# Nanobody swaps against a bacterial DUF2384 domain-containing protein

Target sequence: MASFPQLLNRLYEGEVVDTADLARVSAAHPRSVLRWRVNNATPRRQTEERLLELRAVVDLTRDVMRDDAARSWMRAPNPDLGYEKPLDLVATGQYKRVIDLLLALSEGVTT

Starting nanobody sequence: DVQLVESGGGLVQPGGSLRLSCAASGRISDYLAMGWFRQAPGKEREFIGAIILSVDIPYYALSEKGRFTISRDNSKNTLYLQMNSLRPEDTAVYYCAAGNPFRGRPEGYDYWGQGTLVTVSS

This is the structural model for those sequences.
Amino acid sequence: MASFPQLLNRLYEGEVVDTADLARVSAAHPRSVLRWRVNNATPRRQTEERLLELRAVVDLTRDVMRDDAARSWMRAPNPDLGYEKPLDLVATGQYKRVIDLLLALSEGVTT
Amino acid sequence: DVQLVESGGGLVQPGGSLRLSCAASGRISDYLAMGWFRQAPGKEREFIGAIILSVDIPYYALSEKGRFTISRDNSKNTLYLQMNSLRPEDTAVYYCAAGNPFRGRPEGYDYWGQGTLVTVSS
């Protein structure tokens, strides 16, 4: 079982997403994200679930491409996603579409 | 450290089914995936599929379309491989692994079980 501080630390690795991104995806104020980092406060379960969804996307993106490319990829309109940005799709709960694309880019696998 | 122990292997008739289990101990949630591999005699280890641990989404090697299903129990300490419509060519040692894999490559898996033998024969 991962602790919440470890989830948060993992999300910051590689600088693919930042505090503002975490706040947006989790529907939290940036101050709340900062409190989680500093005071070991834990968010509501629903908020943690959204962060787990984001972790899956970030981990897969970093597995497919270098960290600087991953940061750009998350923020660029993507033709294979109807010209939506991957980060926007995660923020609106459509993370599975992004995972499906990332797995397709991984050649030789399917969901 | 993570320890993985497979079980459930054995002799099964062609067309039969078998469910393999992989009991995990330690902090597996720090890793991207747990997965299944197999190795038939004289062949290279072959990726079957994996599950993304943070969201419990399975994915499979394209060659493995449709007969095998990967899942986890409610406690999330046990990974399963459900194998249906088994064929003699499925005879192999089956391995469980955990890590941060790239495209199902074994190099991304840091922890491996000892393997469990599955024999499909009359």
């Amino acid at each position: 079982m991962a602790s919440f501080p470890q989830l948060l630390n993992r999300l910051y690795e590689g600088e693919v997403v930042d505090t503002a991104d975490l706040a947006r995806v989790s529907a939290a104020h940036p101050r709340s994200v900062l409190r989680w980092r500093v005071n070991n406060a834990t968010p509501r379960r629903q908020t943690e679930e959204r962060l787990l969804e984001l972790r899956a996307v970030v981990d897969l993106t970093r597995d497919v491409m270098r960290d600087d490319a991953a940061r750009s990829w998350m923020r660029a309109p993507n033709p294979d996603l109807g010209y939506e940005k991957p980060l926007d799709l995660v923020a609106t709960g459509q993370y599975k579409r992004v995972i499906d694309l990332l797995l397709a880019l991984s050649e030789g696998v399917t969901t | 450290d993570v320890q993985l122990v497979e079980s459930g292997g054995g002799l099964v008739q062609p067309g039969g089914s078998l469910r393999l289990s992989c009991a995990a101990s330690g902090r597996i949630s720090d890793y991207l995936a747990m997965g299944w591999f197999r190795q038939a005699p004289g062949k290279e280890r072959e990726f079957i599929g994996a599950i993304i641990l943070s969201v419990d989404i399975p994915y499979y090697a394209l060659s493995e379309k449709g007969r095998f299903t990967i899942s986890r129990d409610n406690s999330k300490n046990t990974l399963y491989l459900q194998m249906n419509s088994l064929r003699p060519e499925d005879t192999a040692v089956y391995y469980c692994a955990a890590g941060n894999p790239f495209r199902g490559r074994p190099e991304g898996y840091d922890y491996w079980g000892q393997g469990t033998l599955v024999t499909v024969s009359s």

All structures and binding changes described here are computed predictions, not measurements.

## CDR3 and CDR1

Q: How does swapping P106R into the binder's CDR3 affect binding compared with the starting design?

A: Predicted binding is far weaker, so the starting design remains the working design. P106 has no stable target contact, and the variant cannot be placed reliably, so contacts offer no explanation. Proline's rigid backbone may help shape the loop.

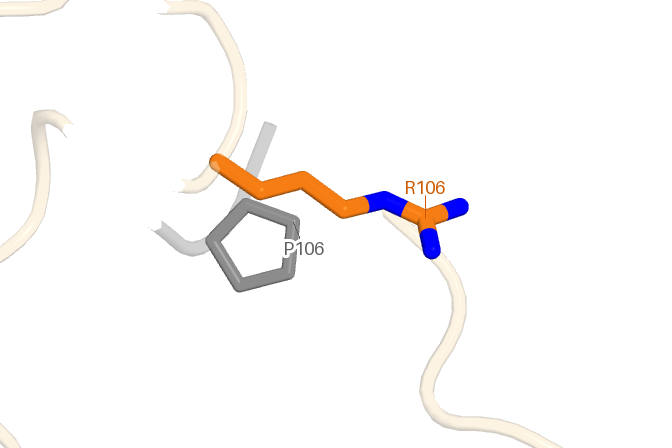
P106R overlaid on the earlier pose, with the old side chain gray, the new one orange, and no target residue (blue in other close-ups) near enough to draw. Throughout, dashed lines are the polar contacts of just the one model drawn; some don't hold up in repeat predictions, and the text doesn't count them.

Q: Does S29L in CDR1 improve binding, or is it a liability?

A: Neither: it is predicted to be about neutral and is not kept. Serine rests against target A2 and hydrogen-bonds through its backbone to target R55, whereas leucine meets target M1. Contacts with target T111 and V64 also disappear, apparently at little net cost.

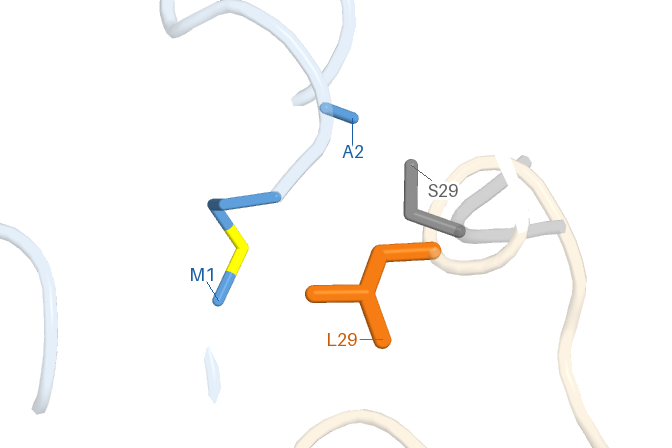
S29L with target M1 and A2.

Q: Would Y31F in CDR1, with N100G and R103L in CDR3, make a stronger or weaker candidate?

A: Stronger, the prediction suggests, and this becomes the working design. Binder residue 31 grazes target R55 either way, and leucine takes over arginine's contact with target S106. Glycine gives up asparagine's hydrogen bond to target R10. Nearby, binder P101 gains target D63 while binder F102 loses target V64. The contacts do not clearly explain the gain, and no single swap can be credited.

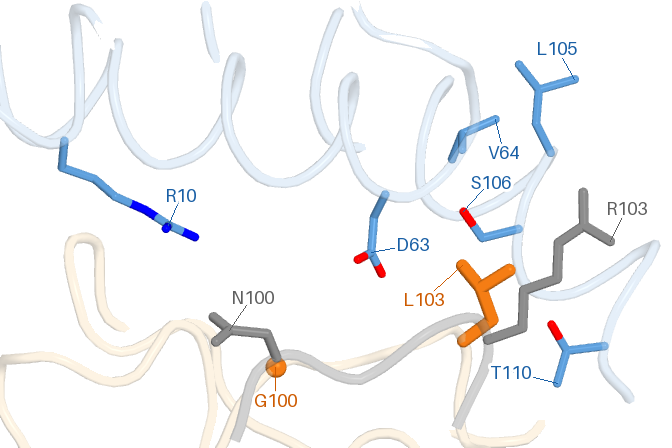
R103L and N100G with target residues including R10, D63 and S106.

## The loops facing target L52 to D63

Q: How does a design with L32F in CDR1 bind compared with the working design?

A: It is predicted to bind more weakly, so leucine stays. Leucine contacts target D59, and the larger ring adds target A56 and L60. Binder Y59 gains contacts too, including a hydrogen bond to target D100. However, binder V55 loses target A56 and binder L103 loses target S106, suggesting that the ring makes room at other residues' expense.

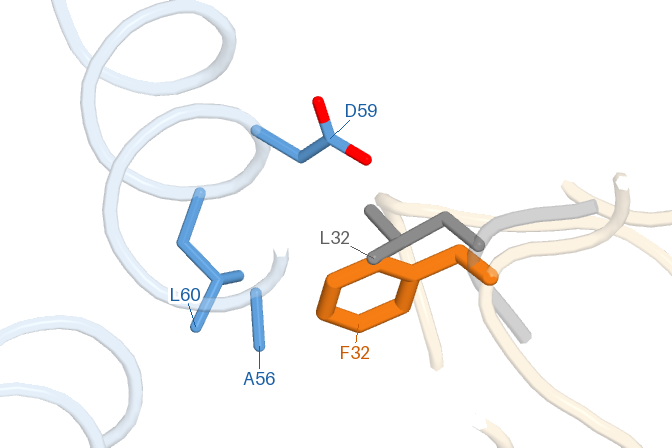
L32F with target A56, D59 and L60.

Q: Do D30Y and L32K in CDR1, with S54V in CDR2, help or hinder binding?

A: Together they are a large predicted liability and are dropped. Beforehand, binder D30 hydrogen-bonds through its backbone to target R55, binder L32 meets target D59, and binder S54 hydrogen-bonds to target L52's backbone. Afterwards, no dependable pose emerges. Lysine adds charge and valine removes a hydroxyl, but the cause cannot be isolated.

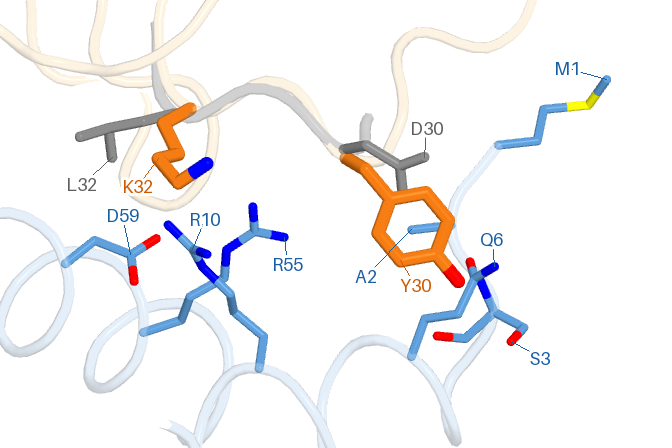
D30Y and L32K overlaid on the earlier pose, with target residues including M1, R55 and D59.

Q: Would P101S in CDR3 make a stronger or weaker candidate?

A: Stronger, by prediction, and it joins the working design. Proline lies against target D63, which serine only brushes. That reduced contact does not explain the gain, though a more flexible, polar residue may sit better beside the acidic side chain.

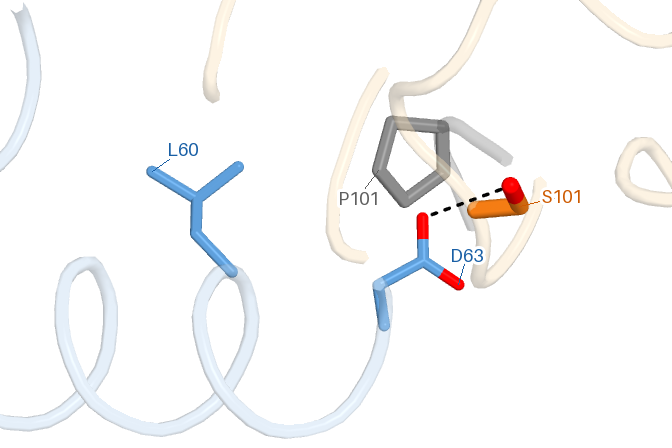
P101S with target L60 and D63.

Q: How does binding change with D30Y alone in CDR1?

A: Modelled binding is tighter, and the swap is kept. Aspartate offers only a backbone hydrogen bond to target R55. Tyrosine retains it, nestles against target M1, A2, S3, F4, L7, E48 and L52, and hydrogen-bonds to E48. Its ring probably covers a partly hydrophobic patch while its hydroxyl suits the glutamate.

Among other adjustments, binder V55 and I57 gain target I99, while binder S29 loses its bond to target R55. The earlier triple swap therefore probably suffers from L32K, S54V or the combination.

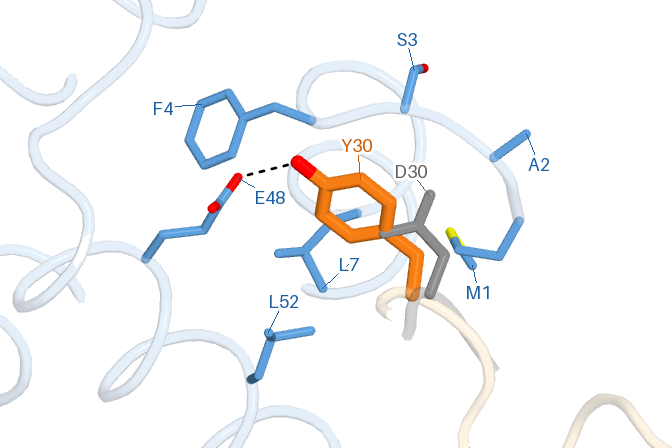
D30Y, with the old binder overlaid on the new pose, beside target M1 to F4, L7, E48 and L52.

Q: Is Y30D in CDR1, with S101G and P106R in CDR3, an improvement or a liability?

A: It is a large computed liability, and none is kept. Aspartate preserves only the backbone bond to target R55, and the pose shifts. Glycine still skims target D63 but not D59, while binder residue 106 remains without a lasting contact. Losing tyrosine plausibly matters, but P106R is also damaging alone in the starting design.

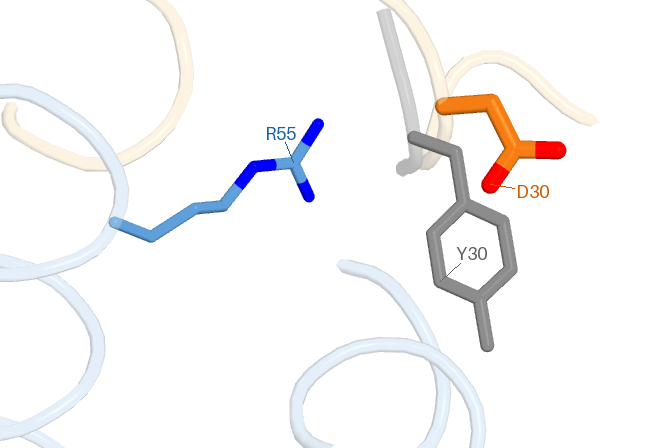
Y30D with target R55, the old binder overlaid on the new pose.

Q: Would Y30M in CDR1, with F102N and L103S in CDR3, give a stronger or weaker candidate?

A: Far weaker in prediction, so the working design stands. Methionine, although hydrophobic, keeps only the backbone bond to target R55, and the binder shifts. Its residue 102 trades a faint touch on target D63 for contact with target L60, while serine leaves target S106 and skims target D63 and E107. The missing tyrosine ring is a likely contributor, though not an isolated one.

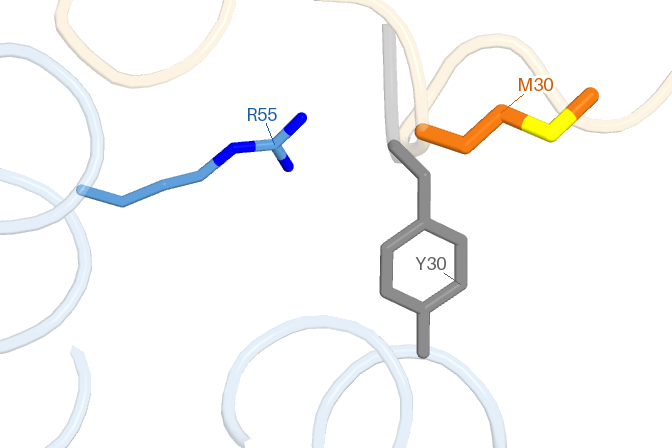
Y30M with target R55, the old binder overlaid on the new pose.

## CDR1, CDR2 and the wider interface

Q: How does a design with R27N in CDR1 compare with the working design?

A: It is expected to bind about equally well and is not adopted. Neither side chain holds a consistent target contact, so the charge here seems to matter little.

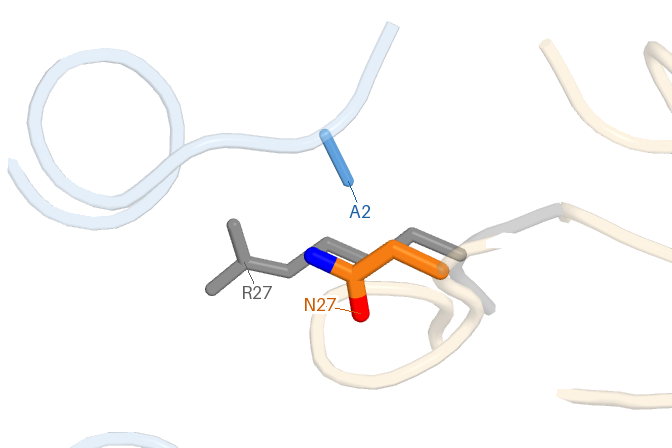
R27N with target A2.

Q: Does Y59N in CDR2 improve binding, or is it a liability?

A: It is a severe predicted liability, so tyrosine stays. The ring spans target L103 and V109, while the shorter, polar asparagine reaches only the former. Binder I57 loses target K96, and framework residues Y60 and L62 lose their backbone hydrogen bonds to target T110 and G108. The ring may hold the target's tail in position for that pairing.

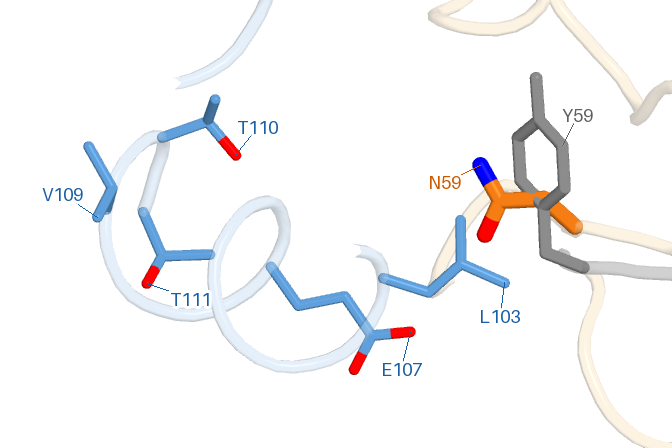
Y59N with target L103, E107, V109, T110 and T111.

Q: Would L32Y in CDR1 make a stronger or weaker candidate?

A: Far weaker, as modelled, and it is dropped. Leucine now sits against target R55 and A56, whereas tyrosine meets target A56 and D59. Some contacts form elsewhere, but those with target K96 and V109 go, along with binder Y60's backbone bond to target T110. As with phenylalanine, extra bulk seems to disturb the wider fit.

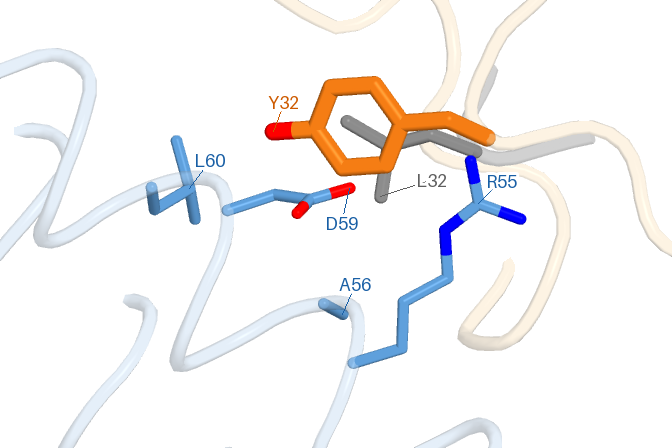
L32Y with target R55, A56, D59 and L60.

Q: How does binding change with V55R in CDR2?

A: Predicted binding is much weaker, so valine stays. It tucks against target E53, Y95 and I99, while the arginine design has no trustworthy placement. Despite the nearby glutamate, a long, charged side chain probably fits poorly in this partly hydrophobic spot.

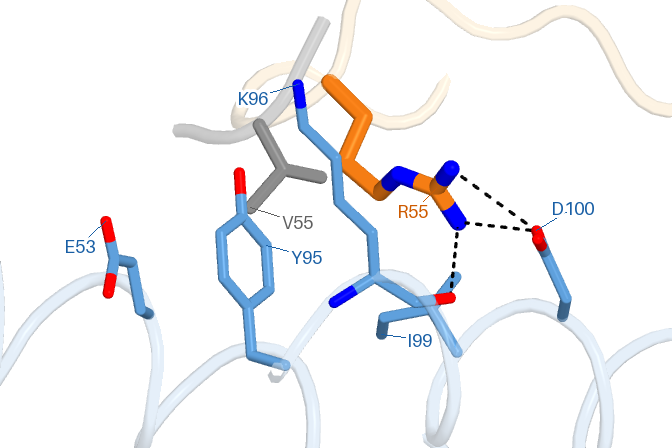
V55R with target E53, Y95, K96, I99 and D100.

Q: Does L32W in CDR1 help or hinder binding?

A: It is predicted to hinder binding greatly and is not kept. Leucine fits against target R55 and A56, but tryptophan leaves the binder's position uncertain. All three aromatics fare worse here, which suggests limited room against the target helix.

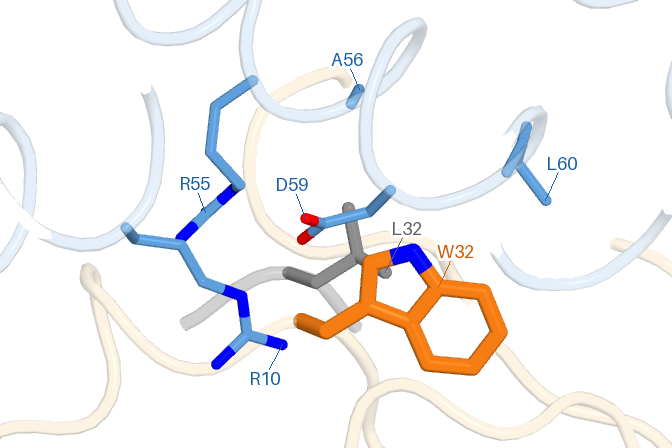
L32W with target R10, R55, A56, D59 and L60.

Q: Would R27F and S29V in CDR1, with L103T in CDR3, make a stronger or weaker candidate?

A: Far weaker, the computation suggests, and all are dropped. Binder residue 27 still lacks a stable contact, and its neighbour at 29 still grazes target L52. Threonine loses leucine's contact with target S106 and only brushes target D63, although binder F102 gains target D59 and L60. Losing the leucine may matter, but it is not tested alone.

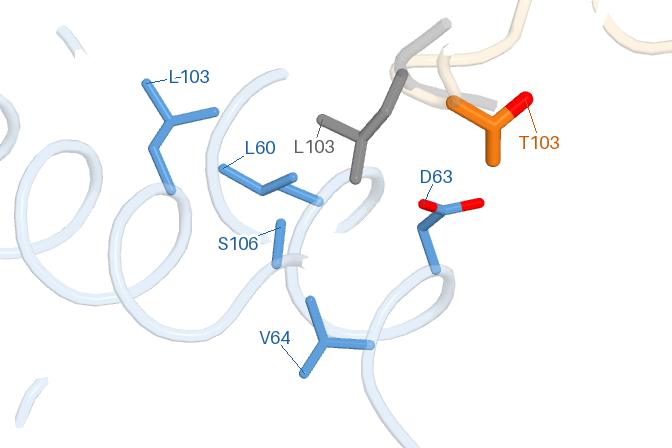
Binder swap L103T with target L60, D63, V64, L103 and S106.

Q: How does a design with S54M in CDR2 bind compared with the working design?

A: It is expected to bind far more weakly, so serine stays. Serine touches target L52 and hydrogen-bonds to its backbone. Methionine, longer and lacking a hydroxyl, reaches target E53 and Y95 instead. Neighbouring contacts rearrange, with binder I57 trading target K96 and I99 for target L103. The small hydrogen-bonding residue probably keeps CDR2 aligned.

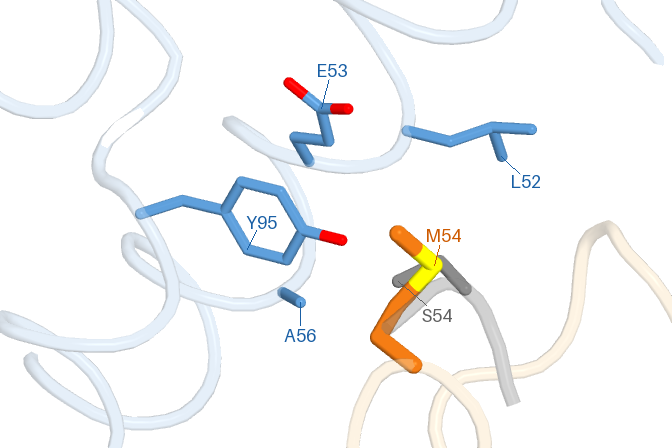
S54M with target L52, E53, A56 and Y95.

## The whole interface

The best design carries D30Y, Y31F, N100G, P101S and R103L. It is predicted to bind far better than the starting design, with a confidently modelled interface.

Final sequence: DVQLVESGGGLVQPGGSLRLSCAASGRISYFLAMGWFRQAPGKEREFIGAIILSVDIPYYALSEKGRFTISRDNSKNTLYLQMNSLRPEDTAVYYCAAGGSFLGRPEGYDYWGQGTLVTVSS

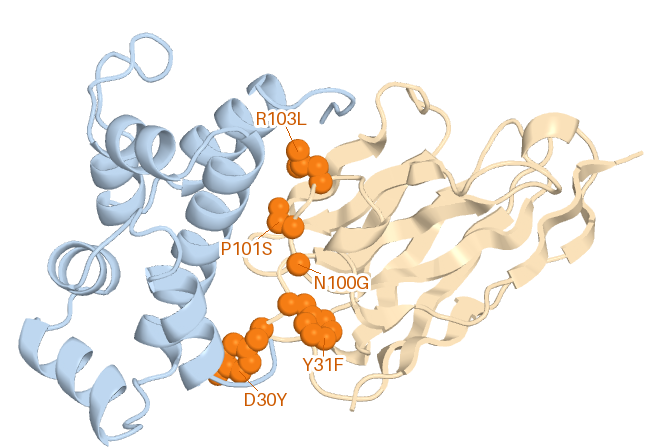
The final complex, with the target pale blue, the binder pale orange and side chains that differ from the start as orange spheres.

In the binder's CDR1, the predictions favor tyrosine at 30, covering the target's N-terminal patch and bonding to target E48, and leucine at 32 against the helix. In CDR2 they favor a small hydrogen-bonding residue at 54, a compact hydrophobic one at 55 alongside I57, and tyrosine at 59. Framework Y60 and L62 pair with the backbone of the target's tail.

In CDR3 they favor serine over proline at 101. Binder L103 meets target S106 and binder R105 forms a salt bridge with target D63, though neither is tested alone.

The predictions argue against aromatics at binder position 32, methionine at 54, arginine at 55 or 106, and giving up the tyrosine at 30 or 59.